# Nanobody variants against DNA-entry nuclease

Target, DNA-entry nuclease: MRETKQRRKVLDENDRMDGITFDKLGRMNYHPDFHTNHKSRMSLDEIIYMCKYYEIDGPRTISFAIGRTEHTVMSKVYLLRKAGNFEKYKFMTDDEWLELIS

Starting nanobody, numbered sequentially along the chain: QVQLVESGGSLVQPGGSLRLSCAASGRTSFIKVTGWFRQAPGKEREFVAAINLISGSTNYADSAKGRFTLSRDNTKNTVYLQMNSLKPDDTAVYYCAAATRAPRLRDAEFYDYWGQGTQVTVSS

Modelled complex:
């Protein structure tokens, strides 16, 4: 058996030499160079930013913007929607936002 | 709403170093990205470097990698560009820019606020 055939089978996203791996949904798993805020508590400023731009930019872009995995971003948005809080943050005015984080 | 003021531009010999500063005032809490662009005479404005103020991640143009370093003050209203090993090709007006979103750090059109520029000249 030739290595060429086995290299074709192994050429998926989780075989990368740079340590970048992906889950079954194609979302990047934790990597320290990209997810610098991983496991830290999400601040109110981050939550409002995420809610305002999640539907515009999508979970991958938000993930890189706030330094957290797509899984974390998507899970947080899910919980905020379930609690009825997502739209409150999405439509928060800049003055309201500034008062909350100042 | 936001004012940006660059400083630190100067005349320097090839191989020299400069530190540029970008001081922000006004409604700075909404700034999520600070970037540096430059424009040499007769050329288009080009991306140099940017820092994501949420994540701390940095992004450098190929021409800047290994020579330029972004940092920010602990007070969070000033971003610095340390420029080492300067070359005549680095001669330009350097502009600080700020954005309230971070989807495209290299694209000047996504930056909402701009400074007046500071001249950097690298000459013998």
């Amino acid at each position: 058996m030739r290595e060429t055939k086995q290299r074709r089978k192994v050429l998926d996203e989780n075989d990368r030499m740079d340590g970048i791996t992906f889950d079954k949904l194609g979302r990047m798993n934790y990597h320290p160079d990209f997810h610098t805020n991983h496991k830290s508590r999400m601040s109110l400023d981050e939550i409002i930013y995420m809610c305002k731009y999640y539907e515009i930019d999508g979970p991958r872009t938000i993930s890189f913007a706030i330094g957290r995995t797509e899984h974390t971003v998507m899970s947080k948005v899910y919980l905020l929607r379930k609690a009825g809080n997502f739209e409150k943050y999405k439509f928060m005015t800049d003055d309201e936002w500034l008062e909350l984080i100042s | 709403q936001v004012q940006l003021v660059e400083s630190g531009g100067s005349l320097v010999q090839p191989g020299g170093s400069l530190r540029l500063s970008c001081a922000a005032s006004g409604r700075t809490s909404f700034i999520k990205v600070t970037g540096w662009f430059r424009q040499a005479p007769g050329k288009e404005r080009e991306f140099v470097a940017a820092i994501n103020l949420i994540s701390g991640s940095t992004n450098y143009a190929d021409s800047a990698k290994g020579r330029f370093t972004l940092s920010r003050d602990n007070t969070k209203n000033t971003v610095y560009l340390q420029m080492n090993s300067l070359k005549p090709d680095d001669t330009a007006v350097y502009y600080c820019a700020a954005a309230t979103r971070a989807p495209r750090l290299r694209d000047a059109e996504f930056y909402d606020y701009w400074g007046q520029g500071t001249q950097v000249t690298v000459s013998s």

All structures and effects described here come from a structure prediction model, and real binding may differ.

## S57T

S57T appears beneficial to binding in the prediction and becomes the current lead. This binder CDR2 residue only grazes target D33 and T36, before and after the swap. Threonine's extra methyl group may steady the loop, but the contacts do not explain the gain.

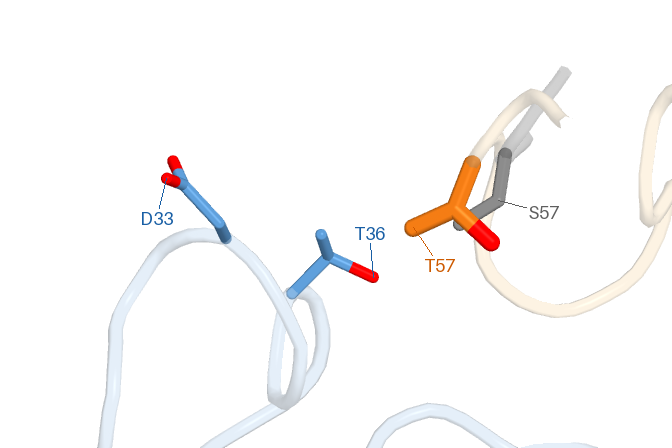
S57T beside target D33 and T36, with the old side chain gray, the new one orange and target residues blue. In every panel, a dashed line is a polar contact in that particular model; the description keeps to bonds found in a majority of the models.

## F30E/R104Y/D107N

The modelled interaction of F30E/R104Y/D107N loses a great deal of strength against the current lead, and the variant cannot be placed reliably. In the lead, F30 in the binder's CDR1 rests against target D94, W97 and L98, while R104 and D107 in CDR3 make no lasting contact. A glutamate on that largely greasy patch, beside an aspartate, is the likeliest culprit, though it is not tested alone.

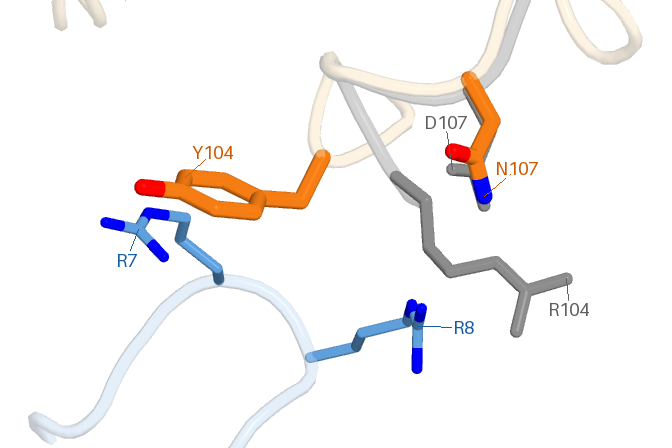
R104Y and D107N laid onto the earlier pose, with target R7 and R8.

## R101N/R106Y

With R101N/R106Y, predicted affinity falls far below the current lead's, and no dependable pose emerges. Binder R101 in CDR3 normally lies against target Y53 and forms a salt bridge with D57, whereas R106 has no steady partner. Asparagine lacks arginine's reach and charge, so the swap at 101 is the natural suspect.

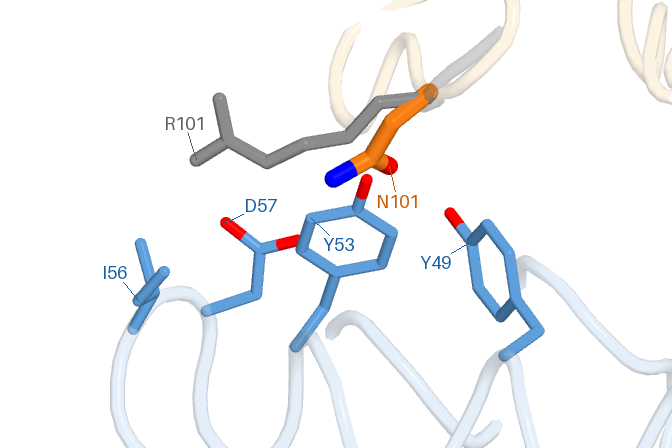
R101N laid onto the earlier pose, with target Y49, Y53, I56 and D57.

## F30L/T100R

If tested, F30L/T100R is expected to come out ahead of the current lead, so both swaps are carried forward. Binder L30 covers target D94, W97 and L98, as phenylalanine did. In CDR3, T100 only brushed target Y49, but R100 forms a salt bridge with D94. Binder S29 also settles against target I101. The new charge pair is an appealing explanation, although the two swaps cannot be separated here.

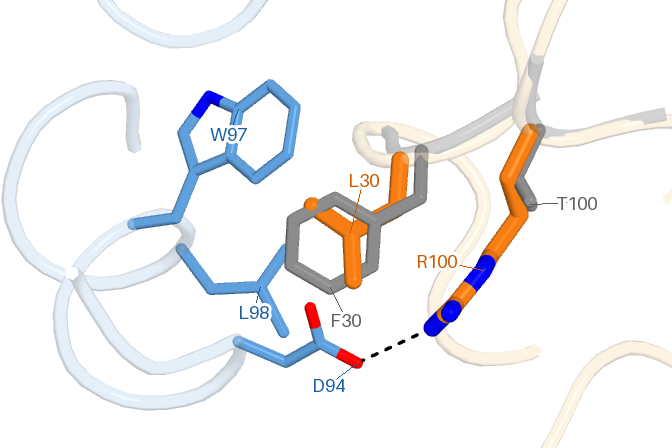
F30L and T100R with target D94, W97 and L98.

## S55N/T57S/P103V

S55N/T57S/P103V is expected to leave the complex about as strong as before, and the current lead stays. Binder N55 keeps the backbone hydrogen bond to target T36, adds hydrogen bonds to the backbone of F64 and A65, and touches G67. Binder V103 meets target T61 as proline did, while S57 loses its faint contacts. Undoing the helpful S57T may cancel a gain elsewhere, or the added bonds may be worth little.

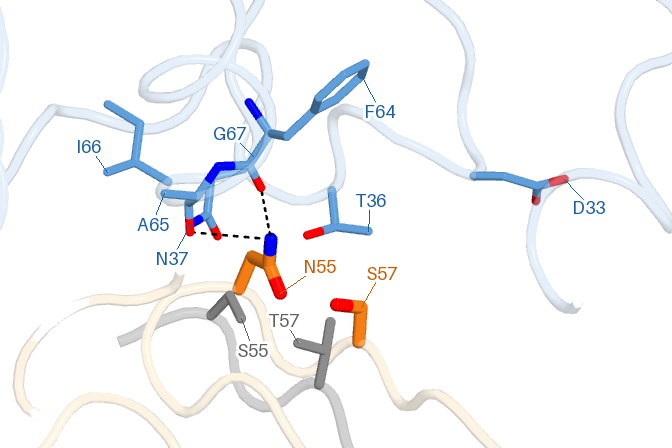
S55N and T57S with target D33, T36, N37 and F64 through G67.

## S29P/R104T

S29P/R104T appears inconsequential for predicted binding and is not adopted. Proline extends the contact of binder position 29 from target I101 to L98 as well, while position 104 stays out of steady contact. The nonpolar ring suits these aliphatic side chains, yet the pair of swaps brings no clear benefit.

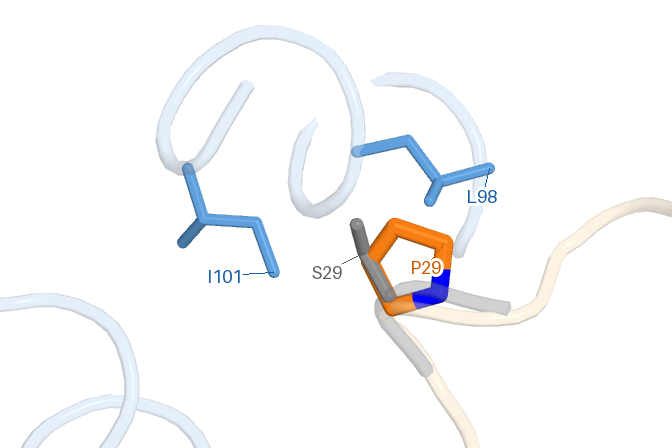
S29P with target L98 and I101.

## S29P/R104T/L105R

The modelled interaction of S29P/R104T/L105R gains strength over the current lead, and all three swaps are kept. Binder P29 again meets target L98 and I101, and binder P103 now sits against target F64 and A65.

Only L105R separates this variant from the previous one, so it makes the difference in this background. Yet neither leucine nor arginine at 105 steadily touches the target. The effect may be indirect, through the shape of CDR3 or added positive charge near an acidic surface.

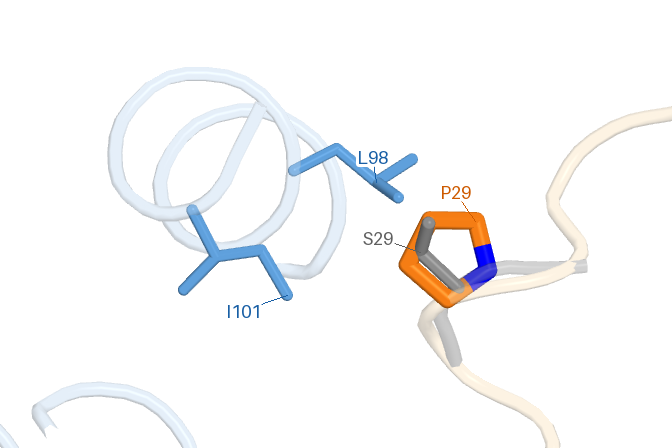
S29P, in the triple variant, with target L98 and I101.

## L30F/I54Q/S55E

For L30F/I54Q/S55E, computed affinity drops far below that of the current lead, and the binder shifts. In CDR2, I54 had rested on target E46 and I66 with a backbone hydrogen bond to N37, and S55 had a backbone hydrogen bond to T36. Q54 and E55 keep neither bond and merely skim the surface. Binder K32 also leaves target W97, and P103 leaves F64 and A65.

F30 retains the contacts of L30 and was present in the starting design. That points toward the CDR2 swaps, which remove a hydrophobic side chain and add negative charge.

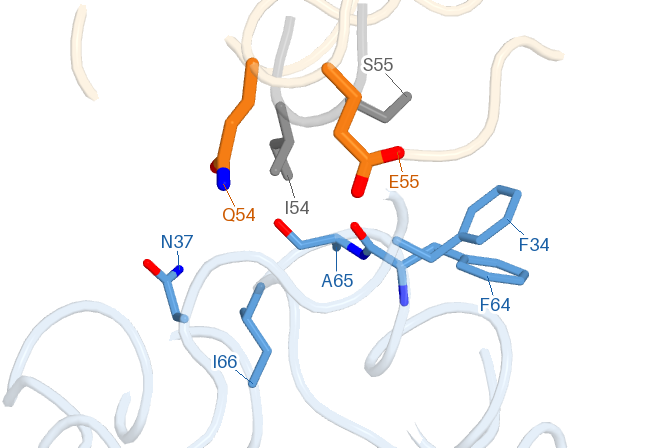
I54Q and S55E, with the old binder laid onto the new pose, near target F34, N37, F64, A65 and I66.

## S55D/P103R

S55D/P103R is predicted to finish far behind the current lead, with no trustworthy pose. Binder S55 had bonded through its backbone to target T36, and P103 lay against F64 and A65. Asparagine was tolerated at 55, so aspartate's charge may sit badly near the target's backbone carbonyls. Equally, a long, charged arginine may not fit proline's nonpolar spot.

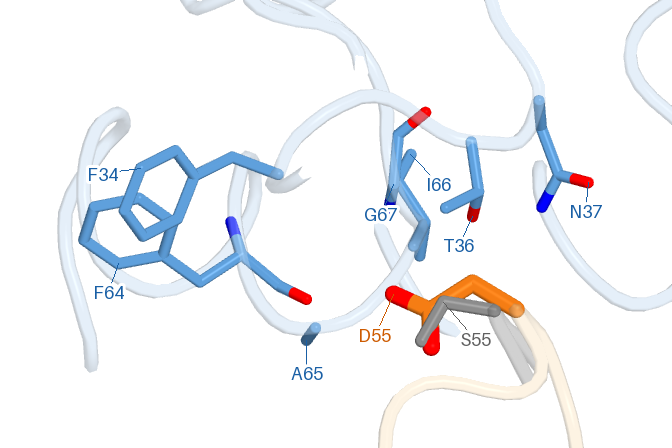
S55D laid onto the earlier pose, with target F34, T36, N37 and F64 through G67.

## N52H/R100L/R101H

N52H/R100L/R101H is expected to weaken the complex relative to the current lead. Binder H52 touches target A65 but lacks asparagine's hydrogen bond to its backbone. L100 gives up the salt bridge to target D94 and only grazes Y49 and Y53. H101 stays on Y53, with a hydrogen bond to D57 replacing the salt bridge.

Binder S55 gains hydrogen bonds to the backbone of target F64 and A65, but binder A102 loses A65 and P103 loses both residues. The missing charge pairs plausibly contribute to the decline.

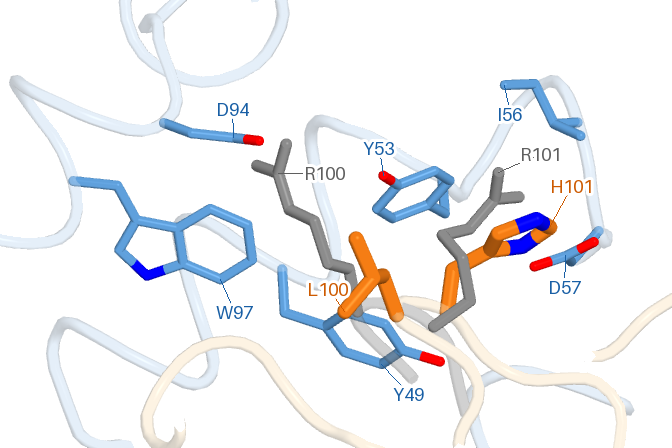
R100L and R101H with target Y49, Y53, I56, D57, D94 and W97.

## A102T

A102T appears detrimental to modelled binding. Threonine keeps this CDR3 position's backbone hydrogen bond to target Y49 and its contact with A65, and even adds a hydrogen bond to Y49. However, neighboring binder P103 comes away from target F64. The branched side chain may crowd a space that suits alanine, showing that an added hydrogen bond need not be a net gain.

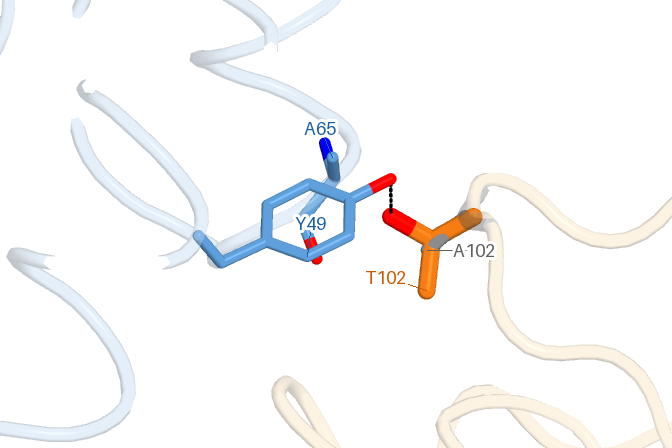
A102T with target Y49 and A65.

## R27L/P29F

The predicted interaction of R27L/P29F is much weaker than the current lead's, and the binder adopts a different pose. In CDR1, R27 had paired with target D95 and leaned on L98, while P29 met L98 and I101. Neither replacement finds a steady contact. The lost charge, the bulky ring or both could be responsible.

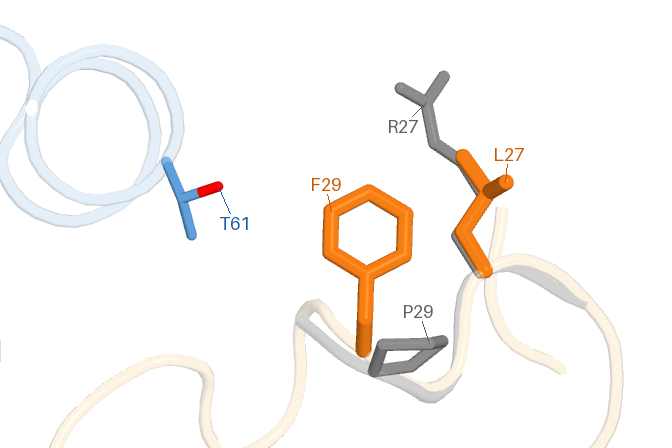
R27L and P29F, with the old binder laid onto the new pose, and target T61.

## L30I

With L30I, predicted affinity roughly matches the current lead, which is retained. The pose shifts, and binder I30 keeps target L98 while losing D94 and W97. An aliphatic side chain here may matter more than its exact set of contacts.

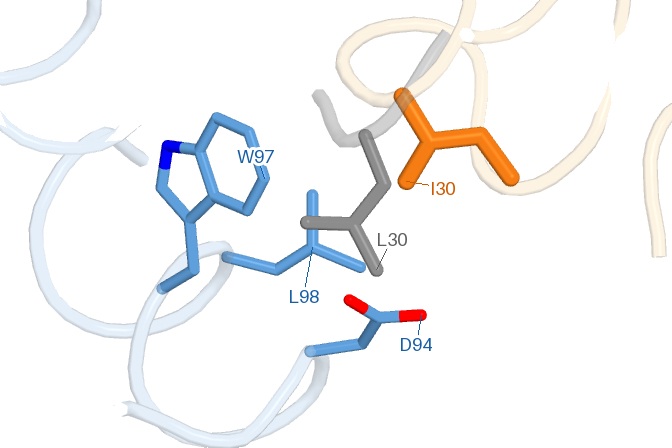
L30I with target D94, W97 and L98.

## K32M

If tested, K32M is expected to fall behind the current lead. Binder K32 in CDR1 forms a salt bridge with target D45 and lays its chain against Y49 and W97. Methionine touches Y49 and A65 but cannot pair with D45.

As the pose shifts, binder R27 loses its salt bridge to target D95. Binder P29 trades target I101 for D94 and W97, and L30 trades D94 for D45. Since methionine is similar in length to lysine, this single swap suggests that the charge helps hold CDR1 in register.

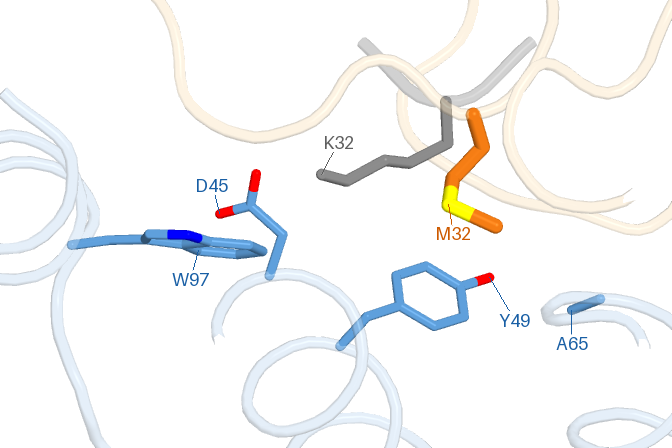
K32M with target D45, Y49, A65 and W97.

## L30Y/T57S

L30Y/T57S is expected to form a weaker complex than the current lead. The pose shifts, and binder Y30 keeps target D94 and L98 but loses W97. Binder S57 grazes target D33 and T36 as threonine did. Losing W97 is unlikely to be the whole story, since L30I did so without a clear cost. Tyrosine's bulk or hydroxyl may matter, as may the reversal of S57T.

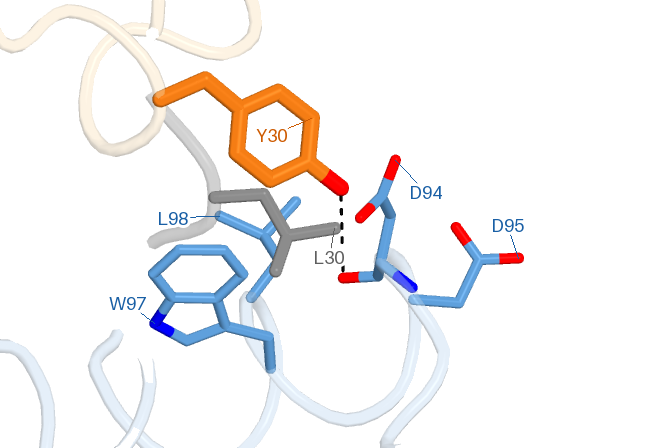
L30Y with target D94, D95, W97 and L98.

## R27I/P29S/K32E

R27I/P29S/K32E appears highly detrimental to predicted binding, and its placement is uncertain. The swaps remove the binder charges that paired with target D95 and D45, along with the proline against L98 and I101. In the lead's pose, E32 would face D45 and probably be repelled. Serine served at 29 in earlier leads, making the charge changes the stronger suspects.

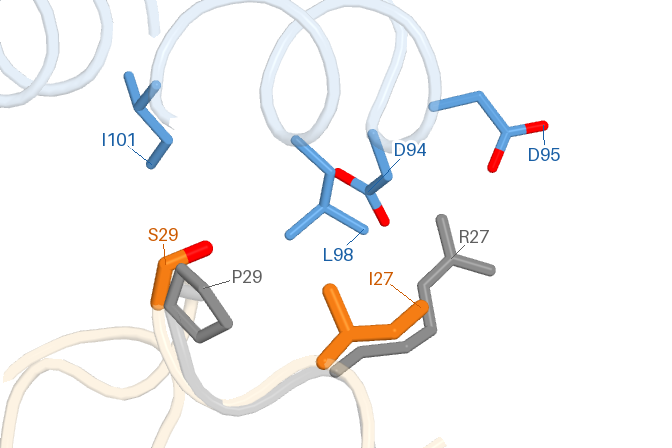
R27I and P29S laid onto the earlier pose, with target D94, D95, L98 and I101.

## N52S

The modelled interaction of N52S loses strength against the current lead. Binder N52 hydrogen bonds to the backbone of target A65, whereas S52 hardly reaches that residue. Serine is probably too short. Histidine also failed to make this bond, suggesting that asparagine has the right reach and geometry.

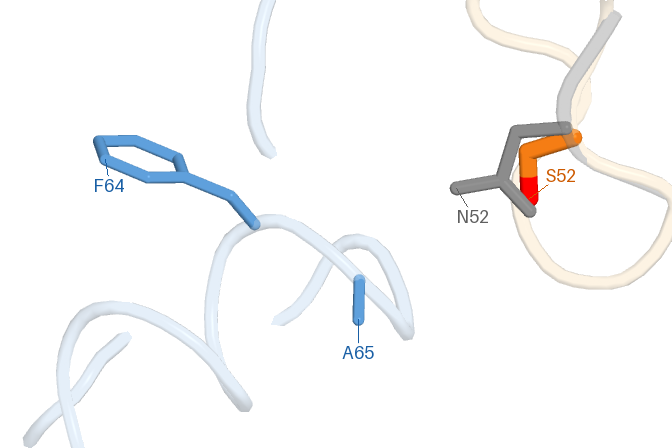
N52S with target F64 and A65.

## K32Y/I54Y/R101W

For K32Y/I54Y/R101W, computed affinity is far below the current lead's, and no reliable pose is found. Aromatic rings replace the binder's partners for target D45 and D57, as well as the isoleucine against E46 and I66. Lost salt bridges and crowding are both plausible causes, and no single swap can be blamed.

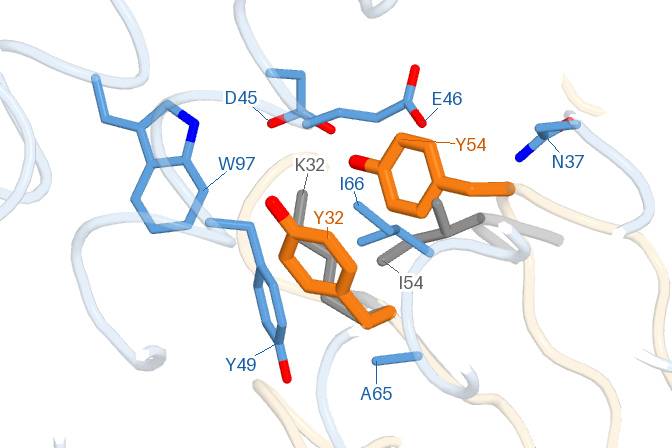
K32Y, I54Y and R101W laid onto the earlier pose, with target N37, D45, E46, Y49, A65, I66 and W97.

## The final design and what the target favors

The best design overall is the lead established by S29P/R104T/L105R, which also carries S57T and F30L/T100R. It is predicted to bind far better than the starting nanobody, with a confidently modelled interface.

Final nanobody: QVQLVESGGSLVQPGGSLRLSCAASGRTPLIKVTGWFRQAPGKEREFVAAINLISGTTNYADSAKGRFTLSRDNTKNTVYLQMNSLKPDDTAVYYCAAARRAPTRRDAEFYDYWGQGTQVTVSS

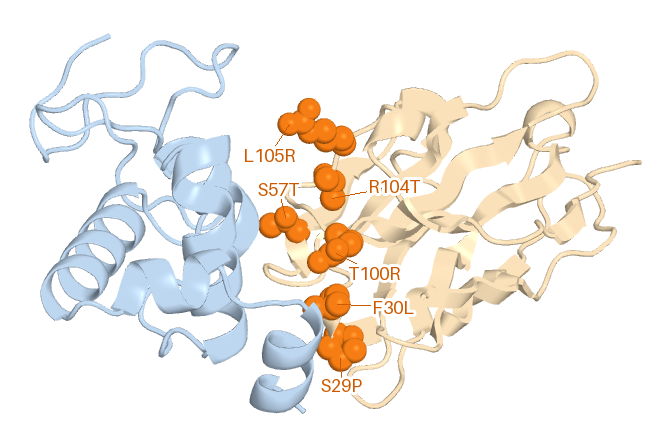
The final complex, with the target pale blue, the binder pale orange and side chains that differ from the start as orange spheres.

The predictions favor long, positive side chains facing the target's aspartates: binder R27 with D95, K32 with D45, R100 with D94 and R101 with D57. Several also lie along nonpolar or aromatic surfaces, with R27 on target L98, K32 on Y49 and W97, and R101 on Y53. Of these charges, only K32 is tested by a single swap.

Elsewhere, the predictions favor compact nonpolar residues. Binder P29 and L30 cover the target patch formed by W97, L98 and I101, with isoleucine tolerated at 30. Binder I54 meets target E46 and I66, while A102 and P103 fit against A65 and F64.

In CDR2, the favored residues are N52 for the backbone of target A65, serine or asparagine at 55, and threonine at 57. Backbone hydrogen bonds from binder 54, 55 and 102 to target N37, T36 and Y49 complete the interface. R105 seems to help without steady contact.

The predictions argue against neutralizing K32, shortening N52 or enlarging A102. With less certainty, because the swaps came in groups, they also disfavor removing the interface arginines, placing acidic residues at binder 30, 32 or 55, and putting large aromatic rings at 29, 32, 54 or 101.